Side-chain substitutions in a minibinder against a probable chorismate pyruvate-lyase

The target is the probable chorismate pyruvate-lyase of Shewanella loihica.

Target sequence: MSVTRLSFPYGESIQWHSPDQIPQLPPSPFREWLLASGSLTQKLKSHCNQFEVKVLGEAMLPPFPGELPHQGQAWIREVLLCLDGIPWVFARTLVPGAMMDSAQDNFLSLGTRPLGELLFTSGDFTPGKIEVGEFTACDSLAKLIDSLEQESHHPLWGRRRYFSHGDQQLIVSEIFLPKARQLIDRLA

Starting binder sequence: MSEEEEVDREIEEVLRAFERGEIDFDEGMVRLYRVYVGVRLHYFALPPREKTPEERELFRRSDRKITRKIREFYRKAPGVPEGLRRGFERIFR

Here is the predicted structure of the unmutated complex.
């Protein structure tokens, strides 16, 4: 199967699918985390004593082809969501430049606060559909998890979710890292 | 070669390539951004007991250097949106 991958910090693309189009999603309990319709950030916070956002970077950058439906540069923010000192999720947010014109104070003042809290509590953003993707041959992800000194025993899975503000949409992609998968599987 | 020397070399290669017209602004910015992410990822991945005051200072020095170079490079960009420029200045003060 040919897989077209969207960019993940090092220029690789990923194929995203509606969950109902994938015949073999991961089993529970991980499936419920992957498909959580509410705030993933709140779910993560409820499973640790110390929640931290480690900002890897944020800048106005060109998205990779197919990453956004609209042309132009986007505000890109990349973070690790860490539970009790363990990186669980790599998250990449893309906010179109046009949306920055109307909502920039929300995003540019965020600092180390989790973006998911802004998106679900402000009342300004409408959560949209969730797409999922399997990362079986992604060199950038392999380099990321190697840098974090994590080892994977399962294919990595991620989700991409749209959030609407007026006529504009932003995208949040969240990749569950190997240690998170391992710890979630133990909750069963 | 130390990680600090590797960071310095990559910054110099990007800036030189841009000055020679071998890469455009967007490619230069992406490459500098990757260095910025790499510096942070290296430090954040250290076990807590290895985050000594000495390691924290090295990280802060490297982070300030790449941040300064990105800020300087970004100011050369054509068509920078005013709101993003102000936000960028606030983040990297």
């Amino acid at each position: 199967m040919s897989v077209t991958r969207l960019s993940f910090p090092y220029g690789e693309s990923i194929q995203w699918h509606s969950p109902d189009q994938i015949p073999q999603l991961p089993p529970s309990p991980f499936r419920e985390w992957l498909l959580a319709s509410g705030s993933l950030t709140q779910k993560l916070k409820s499973h640790c004593n110390q929640f931290e956002v480690k900002v890897l970077g944020e800048a106005m950058l060109p998205p990779f082809p197919g990453e956004l439906p609209h042309q132009g540069q986007a505000w890109i923010r990349e973070v690790l969501l860490c539970l009790d000192g363990i990186p669980w999720v790599f998250a990449r947010t893309l906010v179109p430049g046009a949306m920055m014109d109307s909502a920039q104070d929300n995003f540019l003042s965020l600092g180390t606060r989790p973006l998911g809290e802004l998106l679900f509590t402000s009342g300004d953003f409408t959560p949209g559909k969730i797409e999922v993707g399997e990362f079986t041959a992604c060199d950038s992800l392999a380099k990321l998890i190697d840098s974090l000194e994590q080892e994977s025993h399962h294919p990595l899975w991620g989700r991409r979710r749209y959030f609407s503000h007026g006529d504009q949409q932003l995208i949040v992609s969240e990749i569950f890292l190997p240690k998170a998968r391992q710890l979630i599987d133990r909750l069963a | 070669m130390s990680e600090e020397e590797e960071v310095d070399r990559e910054i110099e290669e990007v800036l030189r390539a841009f000055e020679r017209g071998e890469i455009d602004f967007d490619e230069g910015m992406v490459r500098l951004y990757r260095v910025y992410v790499g510096v942070r990822l290296h430090y954040f991945a250290l076990p807590p007991r290895e985050k000594t005051p000495e390691e924290r200072e090295l990280f802060r020095r490297s982070d300030r250097k790449i941040t300064r170079k990105i800020r300087e490079f970004y100011r050369k960009a054509p068509g920078v949106p005013e709101g993003l420029r102000r936000g960028f200045e606030r983040i990297f003060r």

All structures and binding outcomes described here are computed, with no affinity measurement behind them.

1. The first step applies Y33->F and R64->E to the starting design, the initial reference, and gives a far poorer predicted binder. On binder helix 2, F33 still lies against target G57, E58, A59 and L61, but lacks the hydroxyl that hydrogen-bonds to target E78. This may leave the carboxylate covered without a partner. Position 64, on helix 3, makes no lasting target contact, although its charge reversal could also contribute.

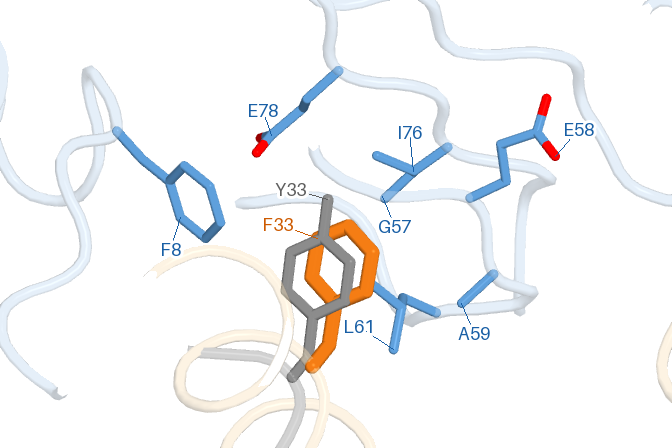
Y33->F beside target G57 to A59, L61 and E78, with the old side chain gray, the new one orange and target residues blue. Each close-up shows one of several predicted models, with close polar atoms joined by dashes; the description keeps to bonds found in a majority of the models.

2. F44->Y with F88->Q is predicted to boost binding, and the variant becomes the reference. Y44, on helix 2, keeps the ring against target K54 and L56. On helix 4, where F88 has no stable contact, Q88 meets target M60 and hydrogen-bonds to its backbone. An amide suits an exposed strand backbone, which may explain the gain, though the substitutions are not separated here.

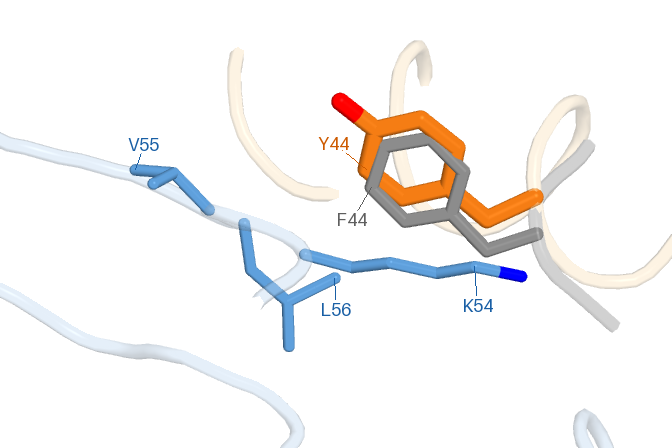
F44->Y beside target K54, V55 and L56.

3. D26->N with Y36->K leaves predicted binding about level, and neither is kept. On helix 2, N26 preserves the aspartate's contact with target P62 and hydrogen bond to target Q73, suggesting that the charge is dispensable. K36 gives up the tyrosine's contact with target G57 at no evident net cost.

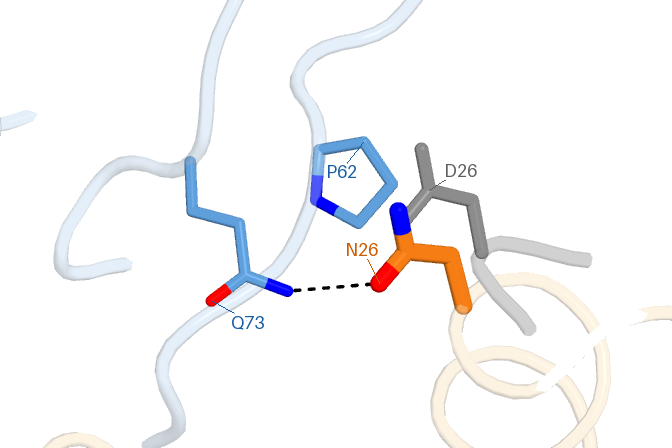
D26->N beside target P62 and Q73.

4. M29->L with Q88->L is strongly disfavored by the calculation. L29, on helix 2, touches target L61 as the methionine does. L88 stays against target M60, but its side chain cannot hydrogen-bond to the backbone. That loss is a plausible cause, though the branched shape of L29 may share responsibility.

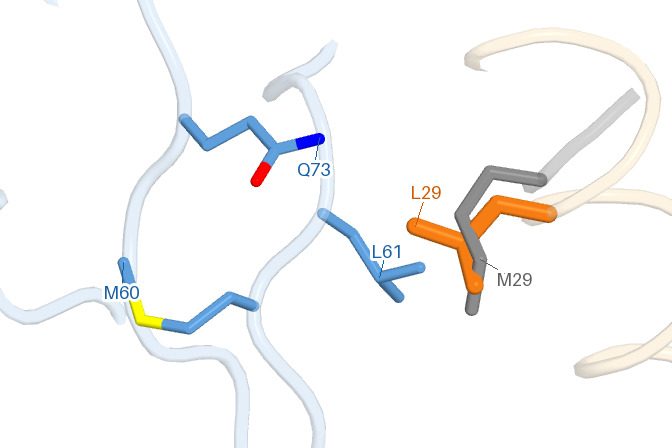
M29->L beside target M60, L61 and Q73.

5. Q88->F with I91->L comes out behind in the prediction. F88 spreads over target A59, M60, W75 and L108 but forfeits the backbone hydrogen bond. Further along helix 4, L91 retains target E58 while losing the isoleucine's contacts with target A59 and L108. Broader nonpolar contact at position 88 apparently does not cover these losses.

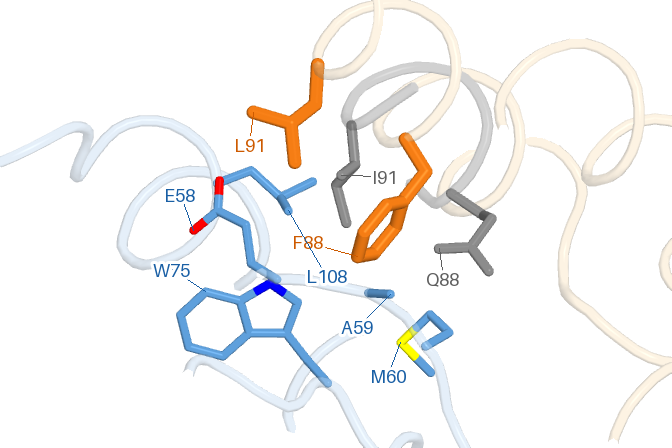
Q88->F and I91->L among target E58, A59, M60, W75 and L108.

6. R40->I with A45->D, both on helix 2, is predicted to diminish binding sharply. In the reference, R40 hydrogen-bonds to the backbone of target V55 and rests on target L56, while A45 grazes target S147. The variant cannot be placed reliably, so its contacts are unknown. Losing the arginine's bond or bringing a carboxylate near the target's leucines could each be costly.

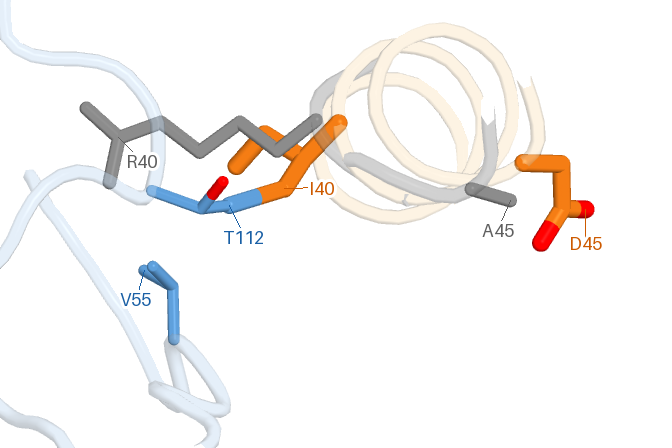
R40->I and A45->D, with the old binder laid onto the new pose and target V55 and T112 drawn.

7. V30->W, V39->W and L84->Y together make a poorer predicted binder. On helix 2, W30 extends the valine's contact with target P62 to L61, F64 and I76 and bonds to the P62 backbone, while position 39 still only brushes target V3. On helix 4, Y84 hydrogen-bonds to target Q73 but loses the leucine's contacts with target M60, G97 and M100. Binder backbone bonds to target Q104 also disappear, so poorer seating of helix 4 may outweigh the additions.

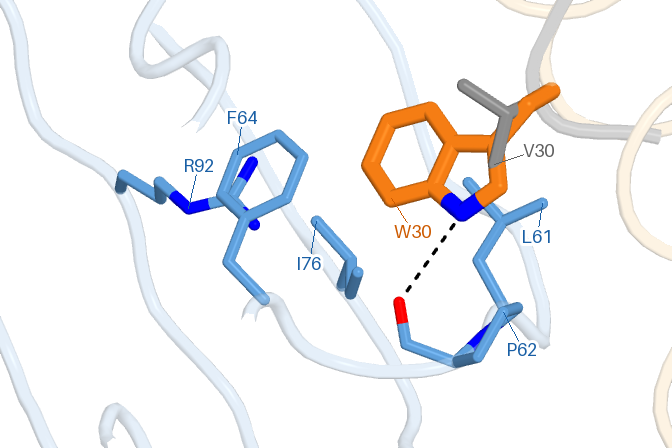
V30->W beside target L61, P62, F64 and I76.

8. The combination of D26->N, Y36->K and Q88->L is disfavored by the calculation. N26 keeps its target partners, K36 only skims target L56, and L88 loses both the bond and the packing with target M60. Since the first two substitutions are neutral together in step 3, the decline points to Q88->L, probably through its lost hold on the target strand.

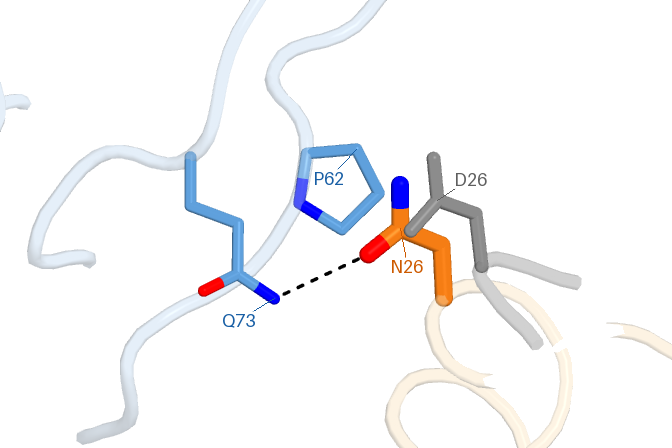
D26->N with target P62 and Q73.

9. V35->I, Y36->K and G87->I come out slightly ahead in the prediction, and all enter the reference. I35 and K36 have little or no target contact. On helix 4, G87 offers only a backbone hydrogen bond to target Q104, whereas I87 reaches target M60, M100, Q104 and L108, and binder R90 now bonds to Q104. Filling this largely nonpolar patch is the likeliest source of the small gain.

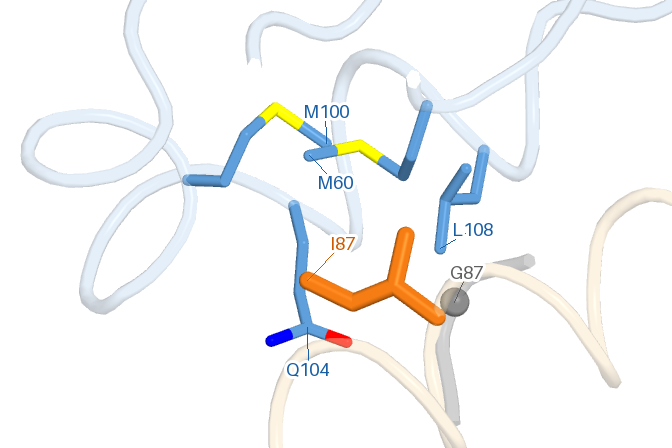
G87->I among target M60, M100, Q104 and L108.

10. E3->R with Y33->W makes little difference to predicted binding, and the reference stands. On helix 1, R3 loses the glutamate's salt bridge to target R5. W33 covers much of the tyrosine's site and adds target I76, without a hydrogen bond to target E78. That bond therefore seems replaceable, perhaps by the packing of a larger ring.

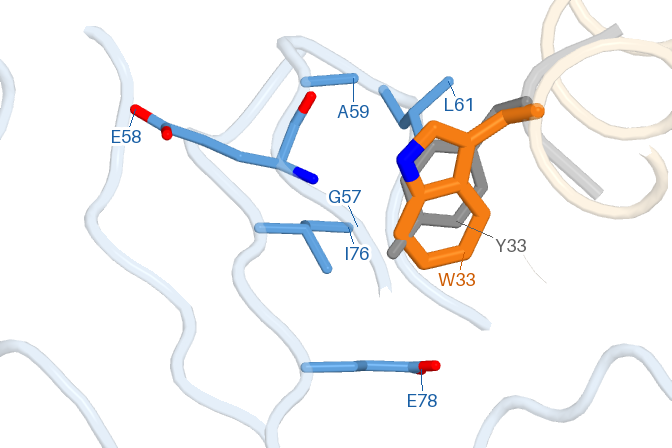
Y33->W beside target G57 to A59, L61, I76 and E78.

11. V30->I with G38->N is neither favored nor disfavored by the calculation and is not retained. I30 keeps target P62 and adds target Y10. Where G38 on helix 2 scarcely reaches the target, N38 hydrogen-bonds to the backbone of target L6 and F8. These additions bring no net benefit, possibly because the target's N-terminal loop is flexible.

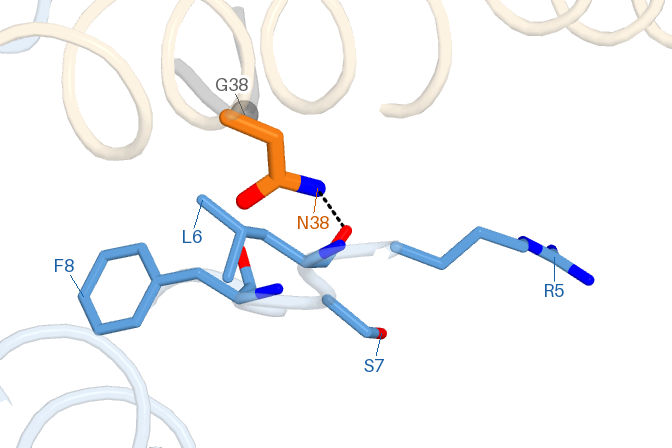
G38->N beside target R5, L6, S7 and F8.

12. F18->Y with I87->L gives a slightly better predicted binder, which becomes the reference. Position 18, on helix 1, has no persistent target contact with either ring. L87 keeps target M60, M100 and Q104 but releases L108, while binder I91 gains target M60 and W75. Leucine's greater helix propensity or a subtle repacking may help, but the contacts do not settle the cause.

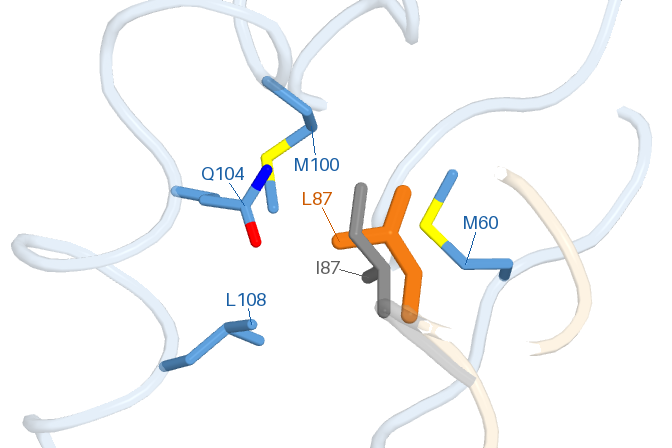
I87->L among target M60, M100, Q104 and L108.

13. Y33->F, I35->V and I91->L are together predicted to diminish binding. F33 again lacks the bond to target E78, and position 35 stays off the interface. L91 leaves target E58 and A59 while picking up target M100. The changes at 33 and 91 echo steps 1 and 5, and either could account for the decline.

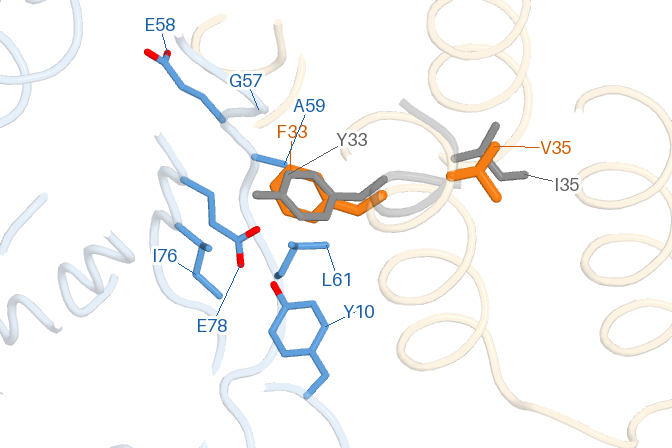
Y33->F and I35->V, with target Y10, G57 to A59, L61 and E78.

14. E3->Y, Y44->F and Q88->L come out about even in the prediction and are not carried forward. Y3 makes only glancing contact with target V3. F44 meets target K54 and L56 as the tyrosine does, suggesting that the ring matters more than its hydroxyl. L88 touches target M60 without the backbone bond, yet the decline of step 8 is absent. Neighboring L87, or new bonds from binder E10 to the backbone of target V3 and T4, may compensate.

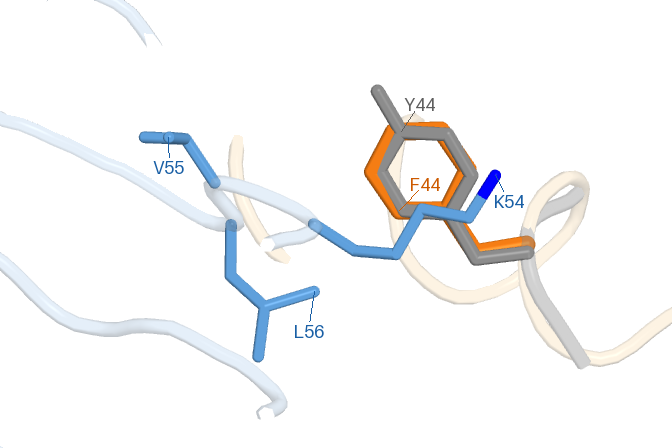
Y44->F beside target K54, V55 and L56.

15. L41->Y with Y44->D falls far behind in the prediction. In the reference, L41 on helix 2 sits among target L6, L56, L144, S147 and L148, and Y44 covers target K54 and L56. No dependable model of the variant complex emerges. Tyrosine may be too bulky or polar for the leucine cluster, and aspartate cannot supply a ring's nonpolar surface.

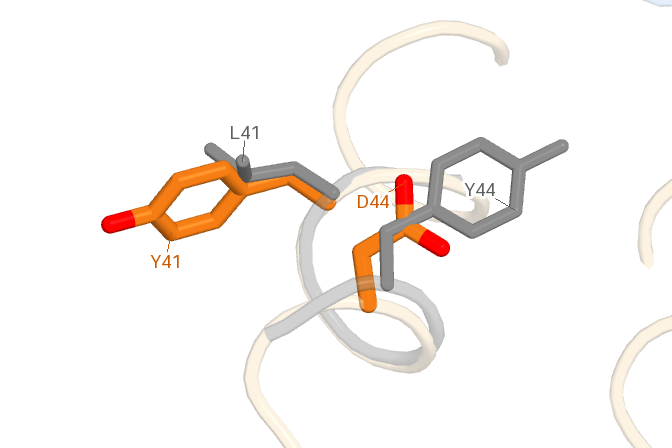
L41->Y and Y44->D, with the old binder laid onto the new pose and no target residue near enough to draw.

16. Y33->K with R40->V yields a much poorer predicted binder. The substitutions remove the ring lying along target G57 to A59, and the groups that bond to target E78 and the V55 backbone. The variant's placement is too uncertain to interpret, but the result is consistent with either position anchoring helix 2.

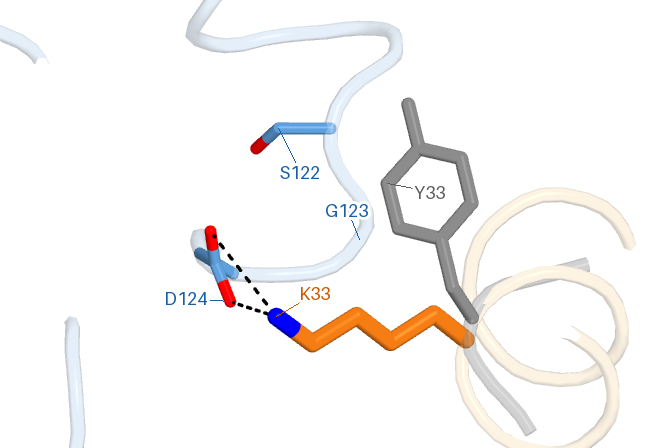
Y33->K, with the old binder laid onto the new pose and target S122, G123 and D124 drawn.

17. The calculation disfavors E10->R, Y33->F and Q88->L in combination. On helix 1, R10 trades the glutamate's salt bridge with target R5 for a bond to the backbone of target L6. F33 and L88 remain in contact but lose their hydrogen bonds to target E78 and M60, respectively. These polar losses probably contribute, in unknown shares.

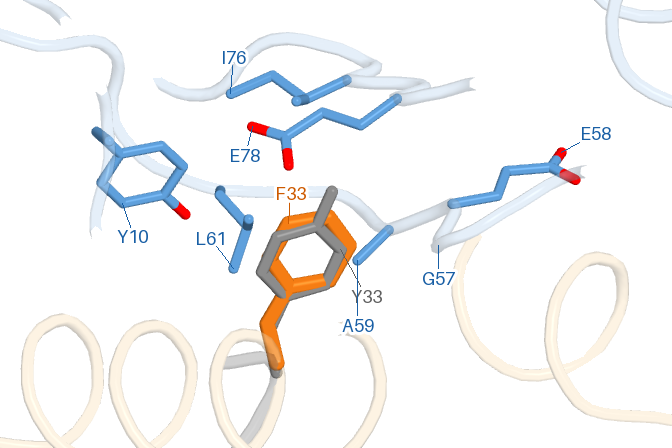
Y33->F beside target Y10, G57 to A59, L61 and E78.

The best design overall is the reference from step 12, a far better predicted binder than the start. It carries F18->Y, V35->I, Y36->K, F44->Y, G87->L and F88->Q.

Final binder sequence: MSEEEEVDREIEEVLRAYERGEIDFDEGMVRLYRIKVGVRLHYYALPPREKTPEERELFRRSDRKITRKIREFYRKAPGVPEGLRRLQERIFR

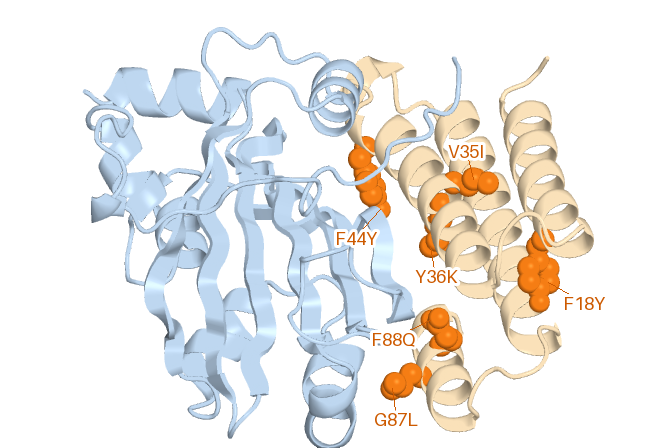
The whole final complex, with the target pale blue, the binder pale orange and side chains that differ from the start as orange spheres.

The predictions favor a binder whose helices 2 and 4 cover target K54 to L61 with nonpolar packing and well-placed hydrogen bonds. On helix 2, this means tyrosine or possibly tryptophan at 33 near target E78, arginine at 40 for the target V55 backbone, leucine at 41 in the target's leucine cluster, and an aromatic ring at 44. On helix 4, they favor leucine at 84, leucine or isoleucine at 87 and isoleucine at 91 around target M60, M100 and L108. Glutamine is preferred at 88 for the target M60 backbone, although leucine is tolerated in one background.

Variants with phenylalanine or lysine at 33, a branched aliphatic residue at 40, tyrosine at 41 or 84, aspartate at 44 or 45, or leucine at 91 are disfavored in the predictions, though each of these is tested only alongside other substitutions. Extra contacts with the target's N-terminal loop bring no consistent predicted benefit.